# Reading an antibody interface on an ArsR family regulator

The surface our binder covers is mostly helix, bordered by loops and strands, and it mixes nonpolar side chains with both kinds of charge. It belongs to an ArsR family transcriptional regulator from Microbulbifer, and the binder is an antibody Fv. All structures and binding effects here are computed from models, not measured.

Target: MEAIQLYKHLGEETRLRILLLIAAEDELCVCELTAATGESQPKISRHLGLLRQAGLLEDERRGKWVFYRIGRDVDAWAWEILATTLKSNPDCLAQDQKRLAAMGSRPKRMRHCSA

Starting binder: VH: EVQLQQSGPELVKPGASVKMSCKASGYTFTSRSVNWVKQSHGKSLEWIGRIFLDNGVTFYNQKFKGKATLTVDKSSRTAHMELRSLTSADSALYFCVRKLLGDEKPTEYWGQGTTVTVSS VL: DILLTQSPAILSVSPGERVSFSCRASQSIYYNLHWYQQRTNGSPRLVIKYADTLESGIPSRFSGSGSGTDFTLSINSVESEDIADYYCQQGTLGSYTFGGGTKLEIK

Structure prediction before any mutation:
């Protein structure tokens, strides 16, 4: 990925938060991302599509659920940018991660998302 | 049942290197990364680093750069940590840690630890 | 780097008493503080995540509170199985630190 393309995605607040959340949690589904960010599912799904199309995210189906993770071909320098952002901006995801934790363990989260 | 199996204890001489392993078994939904933690005699805990199993991307605590090297054997899904130029300060218990991502509980698993004893 | 200072080093209480563990961060970490329990000869296990969220499988007598720089873990009625070392931890991706620990003893 070219650097300018990565920074264009990181410059949009919703895509920045999605990328940081997934990087920190290893993988997340749409419902977990909507709960964490407080954004609508259509908005989250649109941004996920853009990030997947760019190769920044991969998806994997497990039954009726789709899980997103950082793309396997994402370079180490891009990973370091995400990590440095989280380290230097501890408030960036503070509410997001607390909302995600409040959903409980993955079994409880998945039941919540079945609606 | 999820189990993190770490290699057995090591008794080594100063200046040598040691390589230990961490392998997950018994489940399909574990994190794509492994963290390593040192526990010293005074029970203090220090994060050493993190490695992603799919692509080998690593993060190190700067304190351990040059001391620890994290690698992965993708075929066996085994994470490895090598400690070089051992001194008595490296005598400790070393844990590997992984997140549980699927339906399983708890969300974090710690291995049993690998004891390293550096003696002259 | 962010330092986590735990106090006191040792808590000694009778069974059934309420106990509280303190962790102070050198700068605001918002809610990004987690608590671990380590029994003798055991591995650490997560008890509280994100300051106040009880981990699955942990007894409800455990609770957490705080934000910013000052955090507390509490056990409202201590049981003998709670004898352990307790650690606070902060960090997410690529940077983690632990407090020095507090030992819980039962009289």
């Amino acid at each position: 990925m070219e650097a300018i393309q990565l920074y264009k995605h990181l410059g949009e607040e919703t895509r920045l938060r999605i990328l940081l959340l997934i990087a920190a949690e290893d993988e997340l589904c749409v419902c977990e991302l909507t709960a964490a960010t407080g954004e609508s599912q259509p908005k989250i799904s649109r941004h996920l599509g853009l990030l997947r199309q760019a190769g920044l995210l991969e998806d994997e189906r497990r039954g009726k659920w789709v899980f997103y993770r950082i793309g396997r071909d994402v370079d180490a320098w891009a990973w370091e940018i995400l990590a440095t952002t989280l380290k230097s901006n501890p408030d960036c995801l503070a509410q997001d991660q607390k909302r995600l934790a409040a959903m409980g363990s993955r079994p409880k989260r998945m039941r919540h998302c079945s609606a | 049942e999820v189990q993190l199996q770490q290699s057995g204890p090591e008794l080594v001489k100063p200046g040598a290197s040691v390589k230990m392993s961490c392998k997950a078994s018994g489940y399909t939904f574990t994190s794509r990364s492994v963290n390593w933690v040192k526990q010293s005699h005074g029970k203090s805990l220090e994060w050493i680093g993190r490695i992603f199993l799919d692509n080998g991307v690593t993060f190190y605590n700067q304190k351990f750069k040059g001391k620890a090297t994290l690698t992965v054997d993708k075929s066996s899904r085994t994470a490895h940590m090598e400690l070089r130029s051992l001194t008595s300060a490296d005598s400790a218990l070393y844990f590997c840690v992984r997140k549980l991502l699927g339906d399983e509980k708890p969300t974090e698993y710690w291995g049993q630890g690998t004891t390293v004893t550096v003696s002259s | 780097d962010i330092l986590l200072t735990q106090s006191p080093a040792i808590l000694s209480v009778s069974p059934g008493e309420r106990v509280s563990f303190s962790c102070r961060a050198s700068q605001s970490i918002y809610y990004n503080l987690h608590w671990y329990q380590q029994r003798t000869n055991g591995s650490p296990r997560l008890v509280i995540k994100y300051a106040d969220t009880l981990e699955s499988g942990i007894p409800s007598r455990f609770s957490g509170s705080g934000s910013g720089t000052d955090f507390t873990l509490s056990i409202n009625s201590v049981e003998s199985e709670d004898i352990a070392d307790y650690y606070c931890q902060q960090g997410t991706l690529g940077s983690y630190t632990f407090g020095g620990g507090t030992k819980l003893e039962i009289k």

Numbering runs sequentially along each chain. Each step tries swaps on the reference, the best design so far.

## Step 1: heavy-chain S33E and N55Y, light-chain Y50D

Is this variant a poorer binder than the reference?

Prediction: Yes, far poorer. No reliable pose emerges. Light-chain Y50 in CDR-L2 normally hydrogen-bonds to target E25 and Q97, while heavy-chain S33 and N55 only graze the target. The new acids could clash with target E25 and D26, but no swap is isolated.

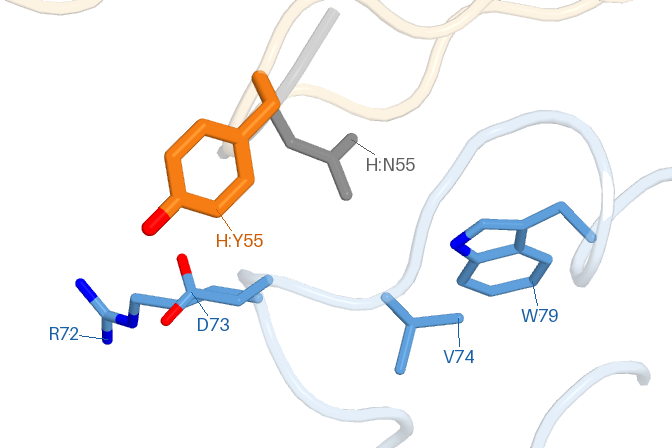
Heavy-chain N55Y is overlaid on the earlier pose near target R72, V74 and W79, with the old side chain gray, the new orange and target residues blue. Dashes in these pictures mark polar contacts in a single prediction; the text goes by what most predictions agree on, which may be fewer bonds.

## Step 2: heavy-chain S31R, light-chain Y50P and L93N

How would you rate these swaps for binding?

Prediction: Very harmful, most likely. The model cannot place the binder confidently. Heavy-chain S31 has little contact to lose, but proline removes light-chain Y50's hydrogen-bonding ring, and asparagine replaces the CDR-L3 leucine against target A23, W79, A83 and L86. Either loss could matter.

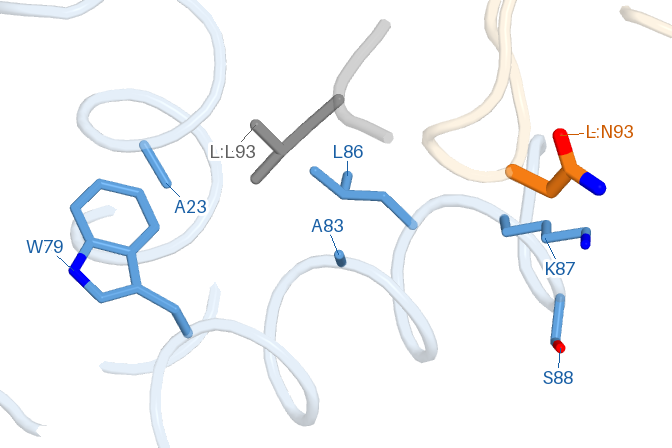
Light-chain L93N is overlaid on the earlier pose near target A23, W79, A83 and L86.

## Step 3: heavy-chain L101T

Would L101T make the binder hold on more firmly?

Prediction: No, far less firmly. This CDR-H3 leucine rests against target E27, and threonine leaves no dependable pose. That contact hardly explains so much; perhaps the shorter, branched side chain also disturbs the loop.

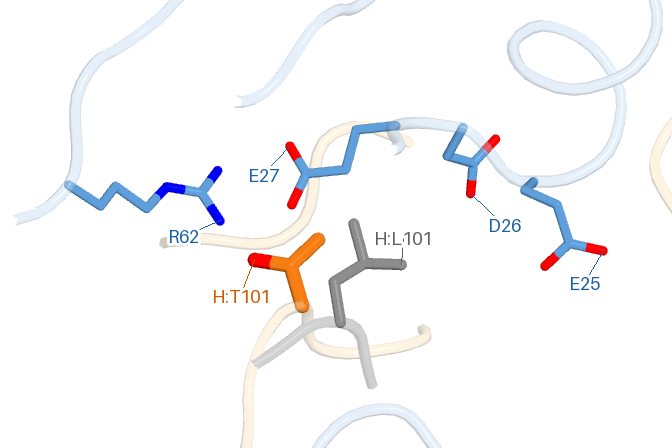
Heavy-chain L101T is shown near target E25, D26, E27 and R62.

## Step 4: heavy-chain V57Y, light-chain Y30S and G94A

Do these swaps leave binding unchanged?

Prediction: No, binding goes up. In CDR-H2, heavy-chain Y57 keeps valine's contact with target W79, reaches A76 and hydrogen-bonds to E80. In CDR-L1, light-chain S30 gives up target A94 but hydrogen-bonds to D91. Light-chain A94 makes no lasting contact. The new hydrogen bonds may help, and all three swaps enter the reference.

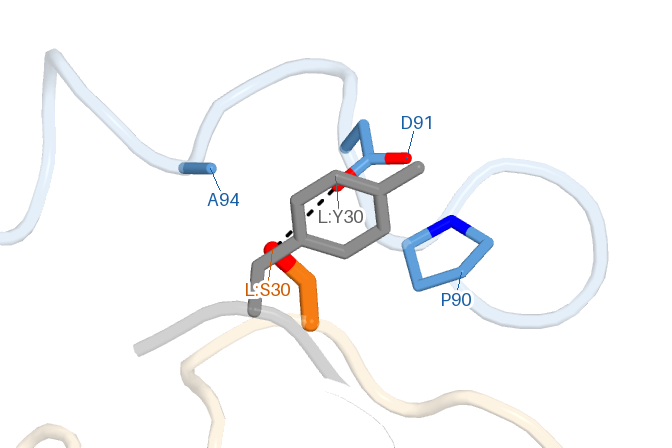
Light-chain Y30S is shown beside target P90, D91 and A94.

## Step 5: heavy-chain F29W, R32F and S33D

Is this CDR-H1 variant a poorer binder than the reference?

Prediction: Yes, much poorer. Its pose is unresolved. In the reference, heavy-chain F29 hydrogen-bonds to target R62, and heavy-chain R32 and S33 to target D26. An aspartate facing D26 invites repulsion, though the bulky rings may also interfere.

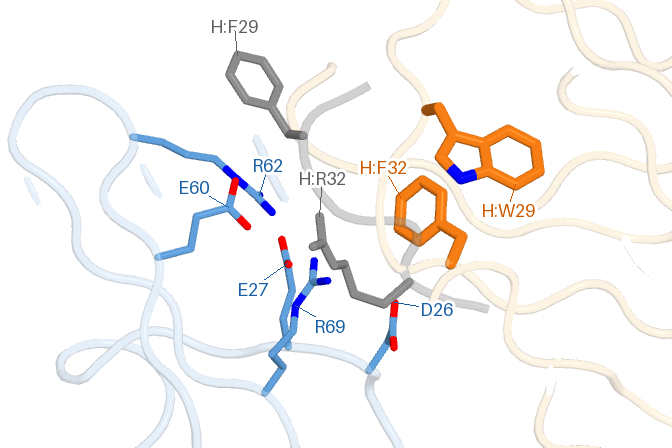
Heavy-chain R32F and F29W are shown near target D26, E60, R62 and R69.

## Step 6: heavy-chain T30V, Y57F and F59W

What rating would you give this trio?

Prediction: Harmful, most likely. Heavy-chain F57 keeps its packing but lacks the hydroxyl for target E80. Heavy-chain W59 picks up that bond while losing target A83, and V30 loses threonine's faint contacts. CDR-H1's backbone bonds to target D26 also disappear, so blame is hard to assign.

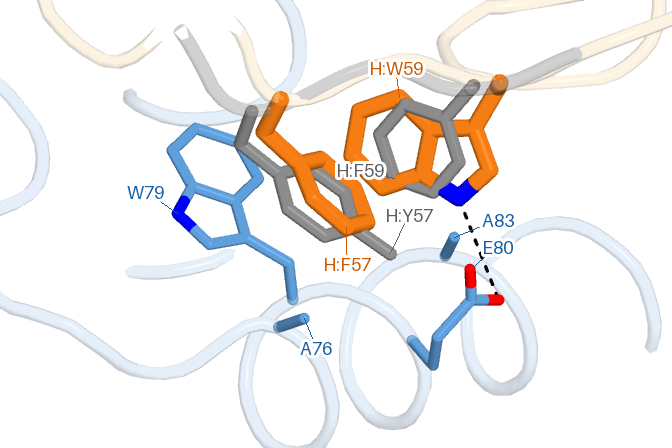
Heavy-chain Y57F and F59W are shown with target A76, W79, E80 and A83.

## Step 7: heavy-chain R32G

Would R32G give a firmer grip?

Prediction: Yes, firmer. The arginine forms a salt bridge with target E60 but sits close to the positive R62 and R69. Glycine merely brushes target D26, and heavy-chain S31 now settles against target R69. Relief from repulsion plausibly outweighs the lost bonds. R32G joins the reference.

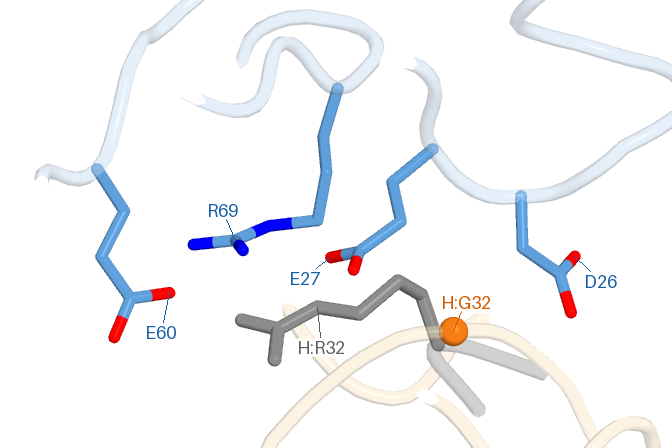
Heavy-chain R32G is shown among target D26, E27, E60 and R69.

## Step 8: heavy-chain Y27N, light-chain S30Y and T92S

Does binding stay the same with these swaps?

Prediction: No, it goes down. Light-chain Y30 trades the hydrogen bond to target D91 for packing on A94. Light-chain S92, lacking threonine's methyl, loosens against target L86. Heavy-chain position 27 has no stable contact either way, so any effect there is probably indirect.

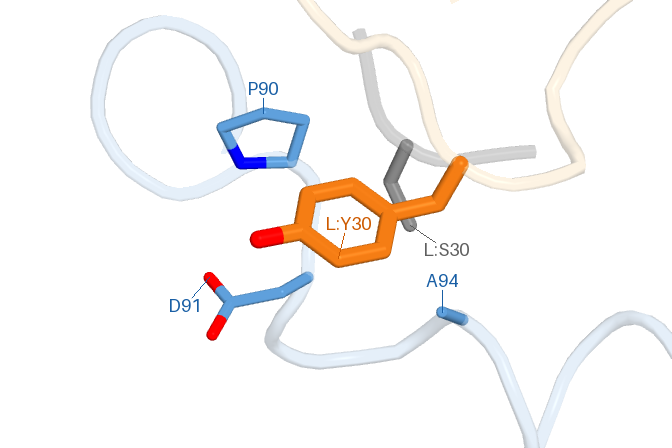
Light-chain S30Y is shown with target P90, D91 and A94.

## Step 9: heavy-chain S33R, D54T and F59D

Does this variant bind more poorly than the reference?

Prediction: Yes, far more poorly. No convincing pose is found. The swaps remove heavy-chain S33's hydroxyl at target D26, D54's salt bridge to target R69, and F59's ring against target W79 and A83. Any of these could contribute.

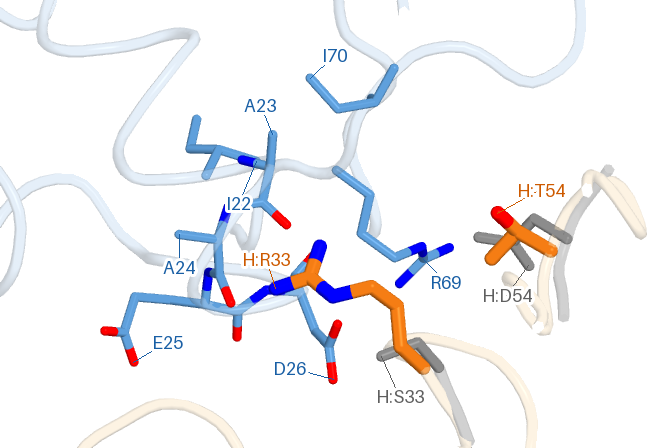
Heavy-chain S33R and D54T are overlaid on the earlier pose near target D26 and R69.

## Step 10: heavy-chain G102D, K105V and P106N

How do these CDR-H3 swaps rate?

Prediction: Beneficial, most likely. Old and new residues touch the target lightly at most. However, heavy-chain E104 gains a backbone hydrogen bond to target S105 and a salt bridge to R111, and light-chain Y50 reaches target K98. A reshaped, more negative loop may suit this basic stretch. All three swaps carry forward.

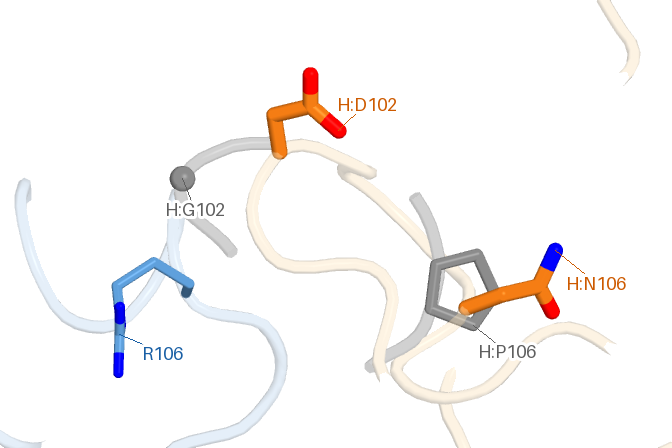
Heavy-chain G102D and P106N are shown with target R106.

## Step 11: heavy-chain Y57V and V105K, light-chain S30Y

Would these reversions hold the target more firmly?

Prediction: No, much less firmly. Heavy-chain V57 keeps target W79 but loses A76 and E80. Heavy-chain K105 drops a faint contact with target S105 and restores positive charge to the loop. Light-chain Y30 again gives up the bond to target D91. The cause could be shared.

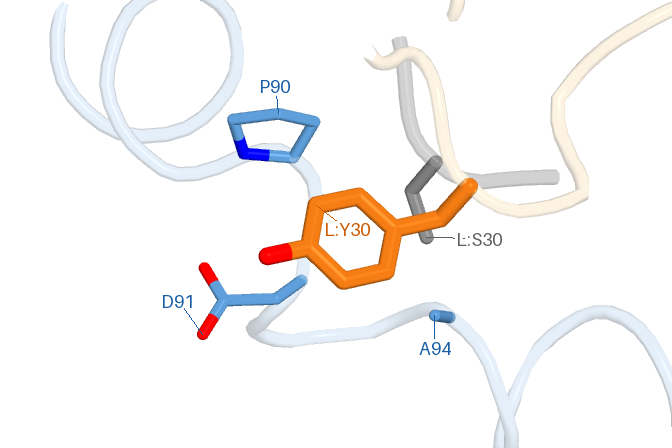
Light-chain S30Y is shown near target P90, D91 and A94.

## Step 12: heavy-chain L101M and T107N, light-chain Y50W

Is binding unchanged by this combination?

Prediction: No, it falls. Heavy-chain M101 lies against target D26 and E27, but heavy-chain N107 eases off target S105. Light-chain W50 keeps only its packing on target Q97, losing K98, A101 and the hydrogen bonds to E25 and Q97. Tyrosine's hydroxyl and slimmer ring may fit better.

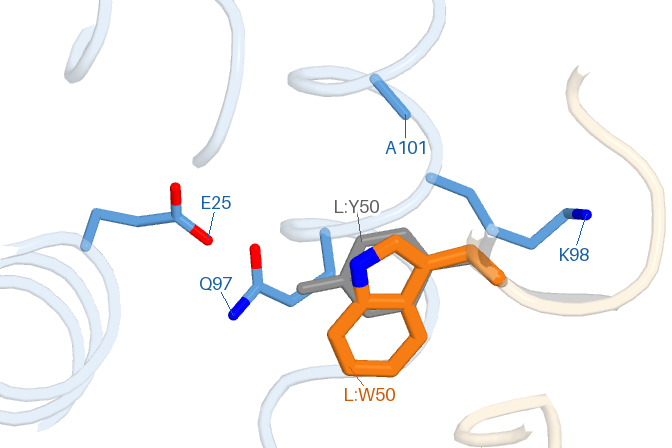
Light-chain Y50W is shown with target E25, Q97, K98 and A101.

## Step 13: heavy-chain Y57V, light-chain Y31G and T92N

Is this variant a weaker binder than the reference?

Prediction: Yes, far weaker. Heavy-chain V57 again misses target A76 and E80. Light-chain G31 loses the ring against target K98, while light-chain N92 still meets target L86. Y57V appears in two large declines, which casts suspicion on it without isolating it.

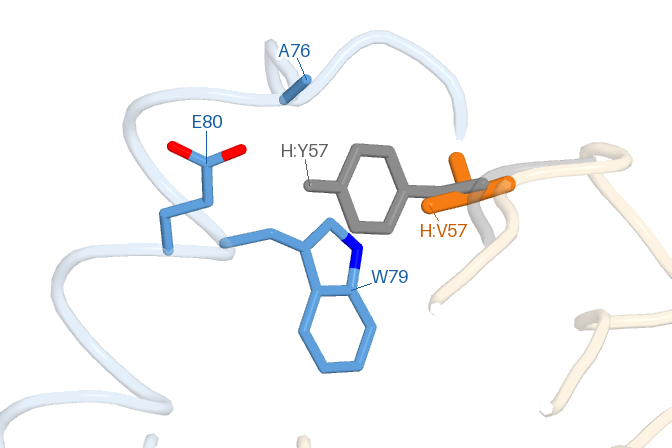
Heavy-chain Y57V is shown with target A76, W79 and E80.

## Step 14: light-chain S30Y

How would you rate S30Y alone?

Prediction: Neutral, most likely. Tyrosine covers target P90 and D91 as serine does, without the hydrogen bond. That bond appears dispensable, pointing to the heavy-chain swaps in step 11. The reference keeps serine.

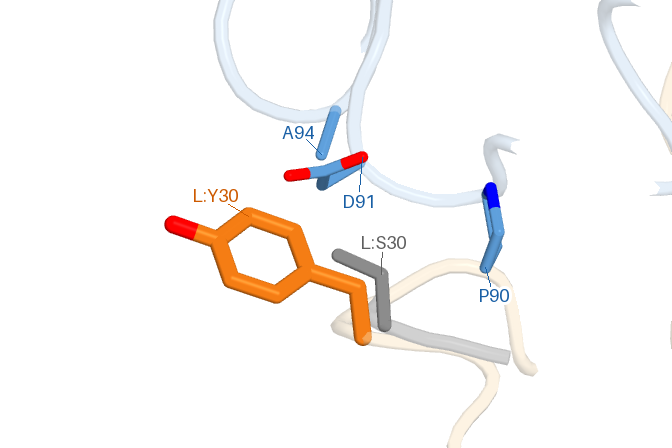
Light-chain S30Y is shown next to target P90, D91 and A94.

## Step 15: light-chain N32D

Would N32D tighten the hold?

Prediction: No, it stays about as firm. Aspartate cannot donate asparagine's hydrogen bond to the target P90 backbone, and light-chain Y50 loses its bond to target E25. New bonds, from heavy-chain R50 to target A23 and light-chain T92 to target Q97, may compensate. The reference stands.

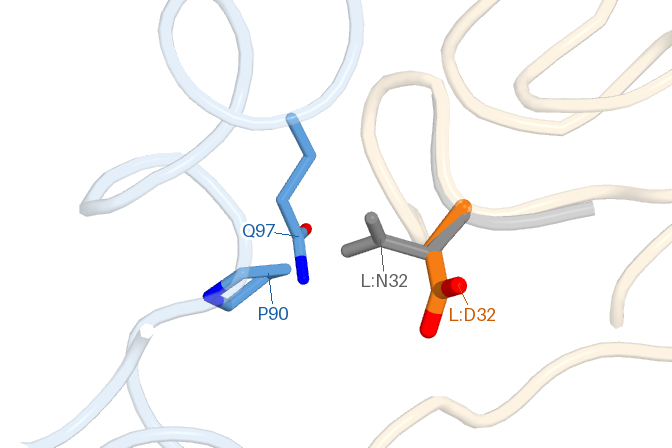
Light-chain N32D is shown near target P90 and Q97.

## Step 16: heavy-chain S33T, light-chain K49R and L93N

Do these swaps leave binding where it is?

Prediction: No, it drops sharply. Heavy-chain T33 keeps a side-chain bond to target D26 but loses the backbone one. Light-chain R49, in the framework, bonds to the target A101 backbone but nears the positive R109. Light-chain N93 leaves target A23, L82, A83 and L86 to hydrogen-bond with A24 and D26. The new bonds may not repay the lost nonpolar packing.

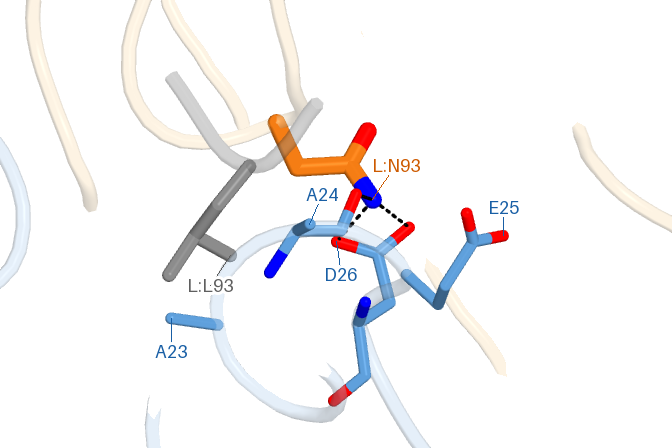
Light-chain L93N is shown near target A23, A24, E25 and D26, with the old binder overlaid on the new pose.

## The resulting design

The best design comes from step 10 and is predicted to bind far better than the start, with a confidently modelled interface. It carries heavy-chain R32G, V57Y, G102D, K105V and P106N, and light-chain Y30S and G94A.

Final binder: VH: EVQLQQSGPELVKPGASVKMSCKASGYTFTSGSVNWVKQSHGKSLEWIGRIFLDNGYTFYNQKFKGKATLTVDKSSRTAHMELRSLTSADSALYFCVRKLLDDEVNTEYWGQGTTVTVSS VL: DILLTQSPAILSVSPGERVSFSCRASQSISYNLHWYQQRTNGSPRLVIKYADTLESGIPSRFSGSGSGTDFTLSINSVESEDIADYYCQQGTLASYTFGGGTKLEIK

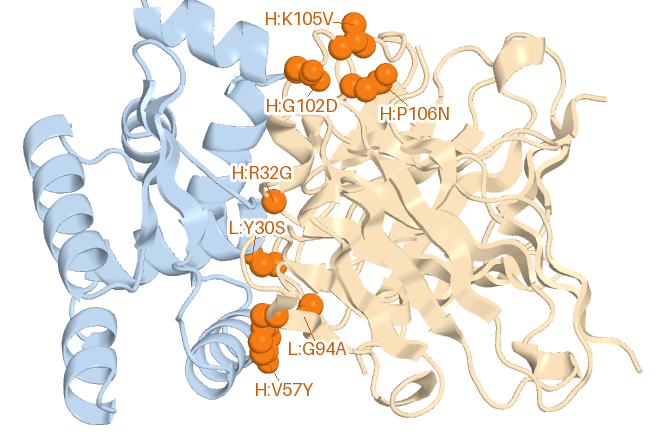
The final complex shows the target in pale blue, the binder in pale orange and side chains changed from the start as orange spheres.

## What this target wants

The predictions favor aromatic heavy-chain residues at 52, 57 and 59 around target W79, with tyrosine at 57 reaching E80. They favor leucine at light-chain 93 for the nonpolar patch around target L86, and light-chain tyrosines at 31 and 50 beside target K98. Most of this evidence comes from grouped swaps.

The modelled charges are complementary: heavy-chain K99 and R50 meet target E25 and D26, heavy-chain D54 and E104 meet target R69 and R111, and light-chain D52 meets target K98. A small serine at heavy-chain 33 supplies hydrogen bonds to target D26. Light-chain 30 and 32 tolerate the single swaps tried.

The clearest predicted things to avoid are arginine at heavy-chain 32, where glycine does better, and threonine in place of heavy-chain L101. More tentatively, the predictions disfavor acids facing target E25 and D26, and giving up nonpolar packing for extra hydrogen bonds.